# Tuning an antibody Fv against a methyl-accepting chemotaxis protein

The target is a methyl-accepting chemotaxis protein from Methanomassiliicoccales, and the sequence used here may be a single domain of it. The site spans helices, strand residues and a loop, with many charged side chains and several aliphatic ones.

Target sequence: MPDVKDVCQGPPRLSREDRDKIVSRIHSLLFWVGEVIPQDIVVGDRKVNLRDIVFDYIVRDSHTEEERREAETLARLLDDKIKEMEREIKHGDVTRAKACGLMNEARSLMRAVDELRSTSEKDDQIKYRELMGKVEDAKRWQEFLKEVR

Starting Fv: VH: DVQLQESGPSLVKPSQTLSLTCSVTGDSITSHRQSWIRKFPGNRLEYMGYVNFFGETRYNPSLKSRISITRDTSKNQYYLDLNSVTTEDTATYYCANKILEYWGQGTLVTVSA VL: DIVLTQSPATLSVTPGNSVSLSCRASQSVREHLHWYQQKSHESPRLLIKFISQSISGIPSRFSGSGSGTDFTLSINSVETEDFGMYFCQQNFKSPATFGGGTKLEIK

All structures and shifts in binding described here come from computational prediction, with none observed in an experiment. Antibody residues are labelled VH or VL, and all others belong to the target. Numbering is sequential along each chain and follows no antibody scheme. Each round alters the baseline, the best design so far, and is compared with it.

## Round 1: VL position 31

Changing VL glutamate 31 to threonine is predicted to impair binding. This CDR-L1 glutamate only grazes target Ser62, whereas threonine hydrogen-bonds to it and rests against Asp61. Elsewhere, however, VH Ser31 loses its hold on Asp52 and VH Thr30 leaves Val48. Those losses may outweigh the local gain, and the starting design remains the baseline.

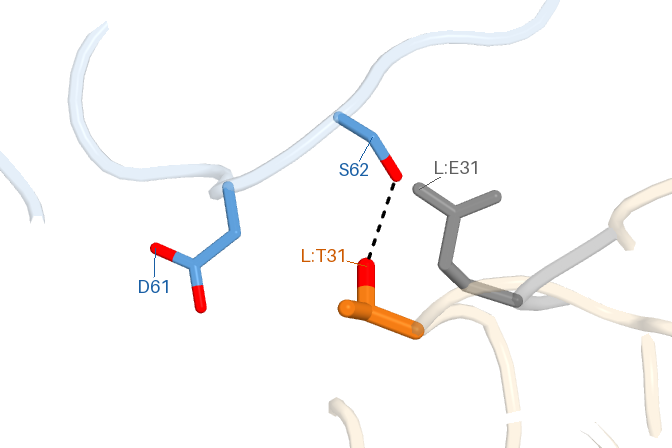
VL glutamate 31 to threonine beside target Asp61 and Ser62, with the old side chain gray, the new one orange and target residues blue. Here and below, any dashes link polar atoms that lie close in one sampled model; the text goes by what most predictions agree on, which may be fewer bonds.

## Round 2: VL position 94

With VL serine 94 changed to threonine, predicted binding is essentially unaltered. The serine, in CDR-L3, lies at the edge of contact with target Glu66, and threonine forms a hydrogen bond to it. Such a bond may gain little if it merely replaces one to water. The change is not kept.

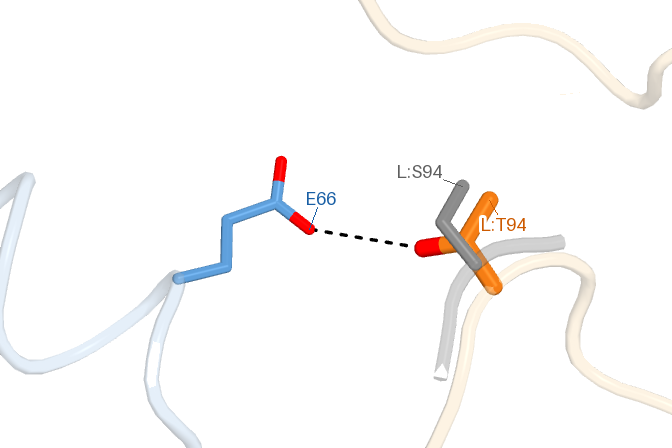
VL serine 94 to threonine, with target Glu66.

## Round 3: VL position 94

Changing VL serine 94 to glutamate is predicted to improve binding. The longer side chain lies against target Glu66, which serine scarcely reaches. VL Glu31 gains a hydrogen bond to Ser62, and VH Arg58 is no longer close to the similarly charged Arg69. On the other hand, VH Tyr50 loses its bond to Glu66, and VH Glu56 now sits near Glu66 and Glu70. With acids approaching acids, the contacts do not clearly explain the gain. VL Glu94 joins the baseline.

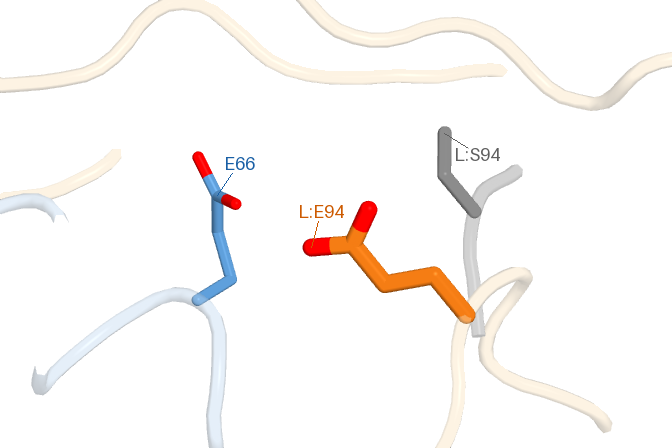
VL serine 94 to glutamate, with target Glu66.

## Round 4: VH positions 52 and 56

Together, VH asparagine 52 to serine and VH glutamate 56 to valine are predicted to impair binding severely. In the baseline, these CDR-H2 residues grip a target helix: the asparagine hydrogen-bonds to Glu70, and the glutamate forms a salt bridge with Arg69. Serine may be too short for the first interaction, and valine has no charge for the second. The variant cannot be placed reliably on the target, and neither change can be blamed alone. Both are discarded.

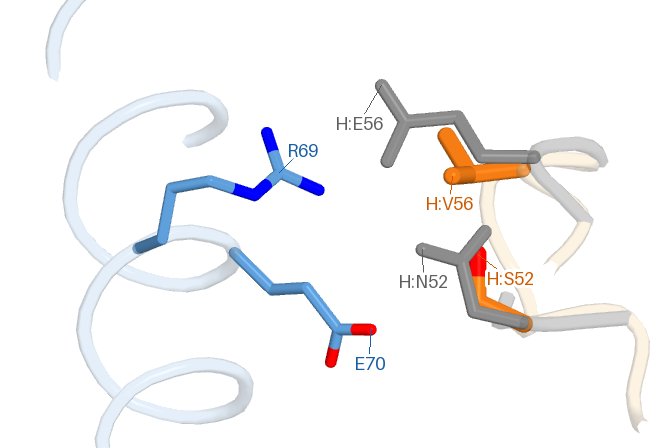
VH asparagine 52 to serine and VH glutamate 56 to valine, overlaid on the baseline pose near target Arg69 and Glu70.

## Round 5: VH position 31

Changing VH serine 31 to phenylalanine is predicted to impair binding greatly. The small CDR-H1 serine hydrogen-bonds to target Asn49 and Asp52. Phenylalanine lacks the hydroxyl and probably crowds this polar spot, although no trustworthy model of the complex emerges to show it. Serine stays.

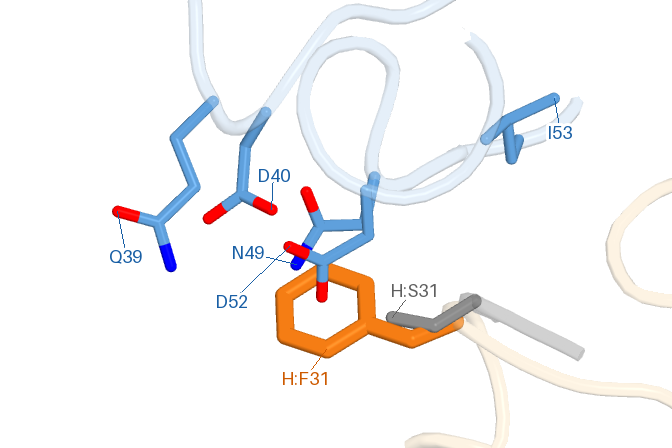
VH serine 31 to phenylalanine, overlaid on the baseline pose among target Gln39, Asp40, Asn49, Asp52 and Ile53.

## Round 6: VH position 54

Binding is predicted to improve on changing VH phenylalanine 54 to leucine. The CDR-H2 ring touches target Val48, Thr73, Leu74 and Leu77. Leucine retains only the Thr73 contact, along with the hydrogen bond from its backbone to Arg46. The lost packing does not explain the benefit, though a smaller, flexible side chain might fit with less strain. VH Leu54 is carried forward.

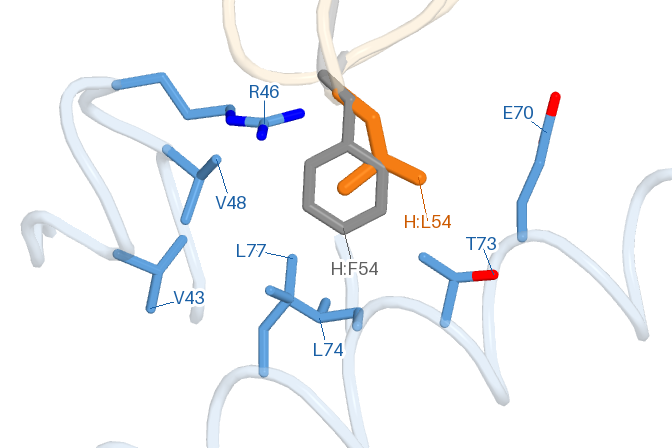
VH phenylalanine 54 to leucine, with target residues including Arg46, Val48, Thr73, Leu74 and Leu77.

## Round 7: VH position 56

Shortening VH glutamate 56 to aspartate is predicted to leave binding about the same. Glutamate pairs with target Arg69 while lying near the acidic Glu66 and Glu70, and aspartate pairs with Arg46 instead. One salt bridge appears to substitute for the other. The baseline keeps glutamate.

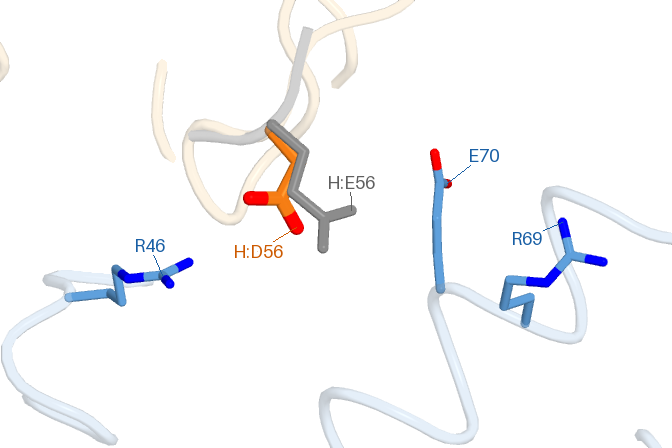
VH glutamate 56 to aspartate, with target Arg46, Arg69 and Glu70.

## Round 8: VH positions 31 and 54

Combining VH serine 31 to valine with VH leucine 54 to aspartate is predicted to impair binding sharply. Valine cannot reproduce the serine side chain's bonding near target Asn49 and Asp52. Aspartate replaces the leucine against Thr73 and would bring a negative charge near Glu70 and a hydrophobic patch. Either could be costly, but the variant's binding geometry is uncertain. Neither is kept.

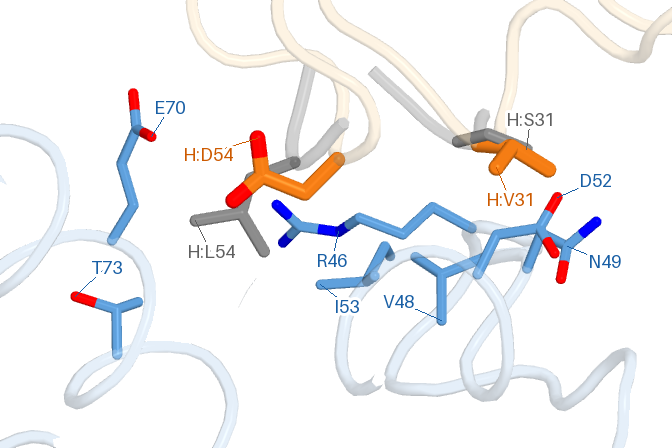
VH serine 31 to valine and VH leucine 54 to aspartate, overlaid on the baseline pose with target residues including Asn49, Asp52, Glu70 and Thr73.

## Round 9: VL position 50

Changing VL phenylalanine 50 to leucine is predicted to impair binding. The CDR-L2 ring lies against target Arg60, while leucine finds no stable partner. An aromatic face suits arginine's flat, charged group, which may explain the preference. The Fv also shifts, gaining contacts with Glu66 but losing those of VH Thr30 with Lys47 and VH His32 with Asp56. Phenylalanine is retained.

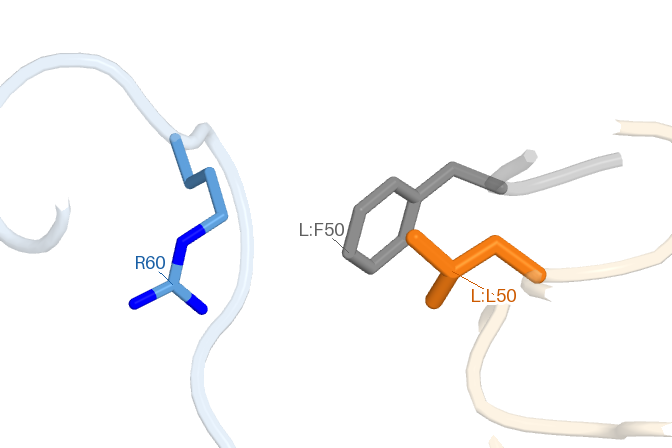
VL phenylalanine 50 to leucine, with target Arg60.

## Round 10: VL position 55

No appreciable difference in binding is predicted for VL isoleucine 55 to methionine. Neither side chain at this CDR-L2 position makes lasting contact with the target, which fits the neutral result. The baseline stands.

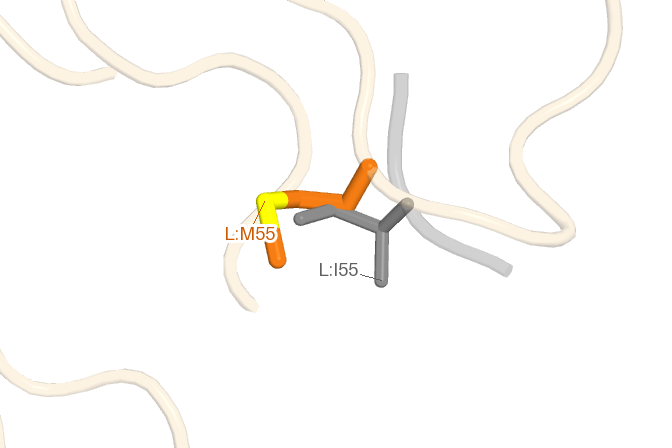
VL isoleucine 55 to methionine, with no target residue near enough to be drawn.

## Round 11: VH position 53

Changing VH phenylalanine 53 to leucine is predicted to impair binding strongly. This CDR-H2 ring spans target Ile53, Glu70 and Leu74, but leucine reaches only Ile53. The Fv shifts, again gaining contacts at Glu66 and losing others at Lys47 and Asp56. The broad ring probably helps seat the antibody against the helices, and it stays in the baseline.

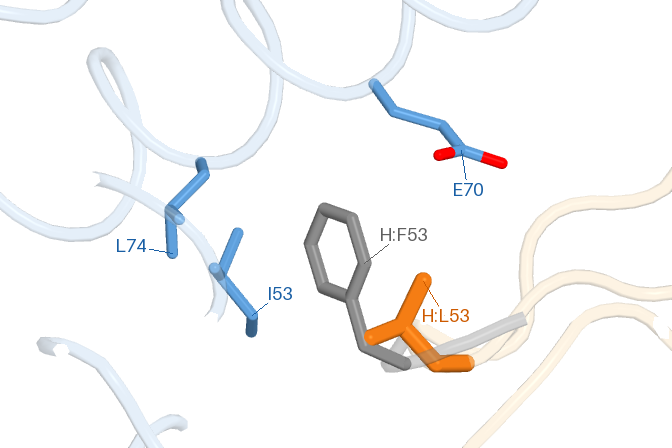
VH phenylalanine 53 to leucine, with target Ile53, Glu70 and Leu74.

## Round 12: VH positions 31 and 50

The pairing of VH serine 31 to glycine and VH tyrosine 50 to proline is predicted to impair binding. Glycine gives up the hydrogen bonds to target Asn49 and Asp52. The tyrosine only brushes Glu66 and Glu70, and proline only Glu66, but proline could distort the backbone of CDR-H2. Contacts elsewhere also rearrange, so the cost cannot be assigned to one change. Both are dropped.

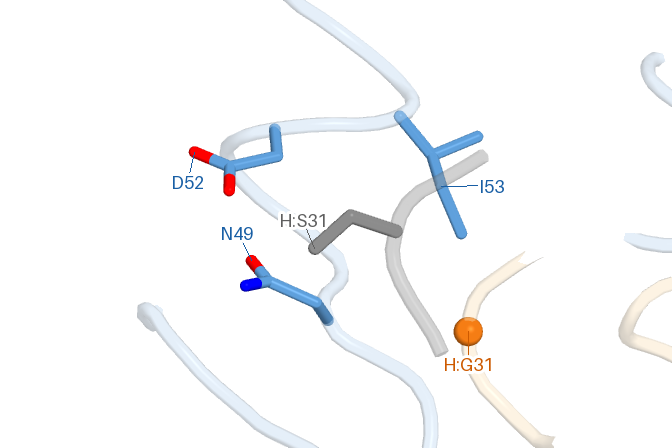
VH serine 31 to glycine, with target Asn49, Asp52 and Ile53.

## Round 13: VH position 32 and VL position 92

Together, VH histidine 32 to glycine and VL phenylalanine 92 to glutamine are predicted to improve binding. The histidine's hydrogen bond to target Asp56 disappears, and VH Lys98 in CDR-H3 forms a salt bridge with that aspartate. Removing the ring may make room for a charged partner.

In CDR-L3, glutamine touches Thr64 as lightly as phenylalanine does. Along the same target loop, VL Arg30 gains a hydrogen bond to the His63 backbone and VL Glu31 settles against Ser62. The credit cannot be divided between the changes, and both enter the baseline.

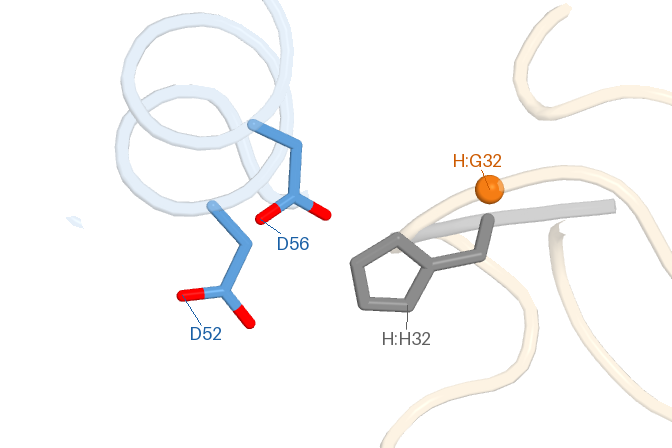
VH histidine 32 to glycine, with target Asp52 and Asp56.

## Round 14: VH position 30 and VL position 94

Changing VH threonine 30 to glutamate and VL glutamate 94 to arginine is predicted to impair binding. VH Glu30 keeps threonine's packing on target Lys47 and Val48 and its backbone pairing with Asn49. It adds a salt bridge to Lys47, but also approaches the acidic Asp40, and neighbouring VH Ser31 loses its bonds to Asn49 and Asp52. Either residue at VL 94 barely reaches Glu66 here. Disturbance of CDR-H1 is a plausible cause, although the arginine may contribute. The baseline is unchanged.

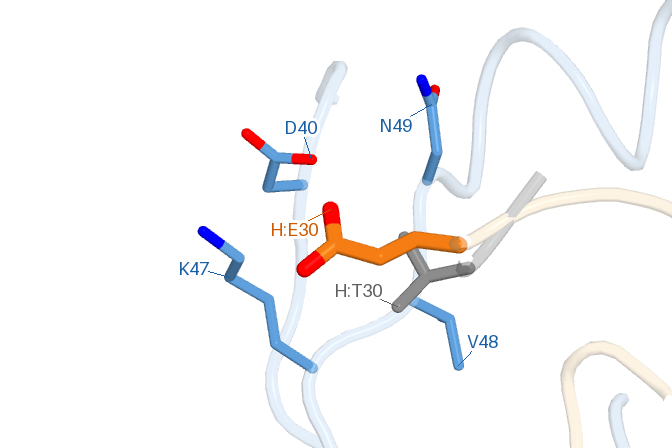
VH threonine 30 to glutamate, with target Asp40, Lys47, Val48 and Asn49.

## Round 15: VH position 54 and VL position 92

Returning VH leucine 54 to phenylalanine and VL glutamine 92 to phenylalanine is predicted to impair binding greatly. The VH ring regains target Val48, Leu74 and Leu77, while VL 92 remains on the fringe of Thr64. VL Arg30 loses its bond to the His63 backbone. The direction agrees with round 6, but the contacts do not account for so large a drop, and the two effects are not separated. Neither change is kept.

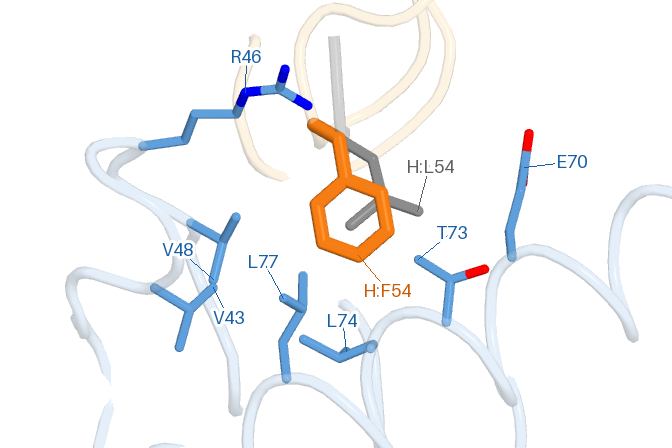
VH leucine 54 to phenylalanine, with target residues including Arg46, Val48, Thr73, Leu74 and Leu77.

## The final design

The best design is the baseline from round 13. It carries VH histidine 32 to glycine, VH phenylalanine 54 to leucine, VL phenylalanine 92 to glutamine and VL serine 94 to glutamate. It is predicted to bind far better than the starting Fv, and its interface is modelled with confidence.

Final Fv: VH: DVQLQESGPSLVKPSQTLSLTCSVTGDSITSGRQSWIRKFPGNRLEYMGYVNFLGETRYNPSLKSRISITRDTSKNQYYLDLNSVTTEDTATYYCANKILEYWGQGTLVTVSA VL: DIVLTQSPATLSVTPGNSVSLSCRASQSVREHLHWYQQKSHESPRLLIKFISQSISGIPSRFSGSGSGTDFTLSINSVETEDFGMYFCQQNQKEPATFGGGTKLEIK

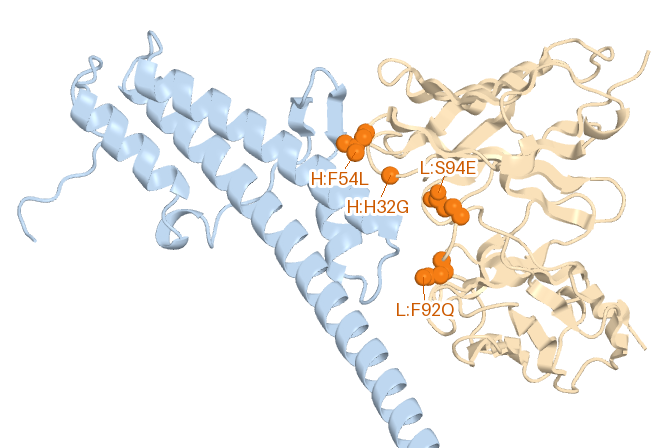
The whole final complex, with the target pale blue, the Fv pale orange and side chains that differ from the start as orange spheres.

## What this target wants from a binder

Along the target's strand, the predictions favor small polar residues in CDR-H1, with VH Thr30 pairing with the Asn49 backbone and VH Ser31 bonding to Asn49 and Asp52. Against the helices, they favor an aromatic ring at VH 53 and leucine over phenylalanine at VH 54. Complementary partners surround this core in the model: VH Arg33 and VH Asn52 for Glu70, VH Arg58 for Glu66, VH Lys98 for Asp56, and either acid at VH 56 for a target arginine.

At the target's loop, the predictions favor an aromatic VL 50 against Arg60, with CDR-L1 holding Ser62 to Thr64. They also favor glutamate at VL 94, for unclear reasons, and VH Gly32 combined with VL Gln92.

The predictions argue against replacing VH Ser31, trimming VH Phe53 or VL Phe50 to leucine, or giving up VH Asn52 and VH Glu56 together. They also caution against judging a change by its new contacts alone, since added hydrogen bonds, salt bridges and packing all appear here in designs predicted to bind less well.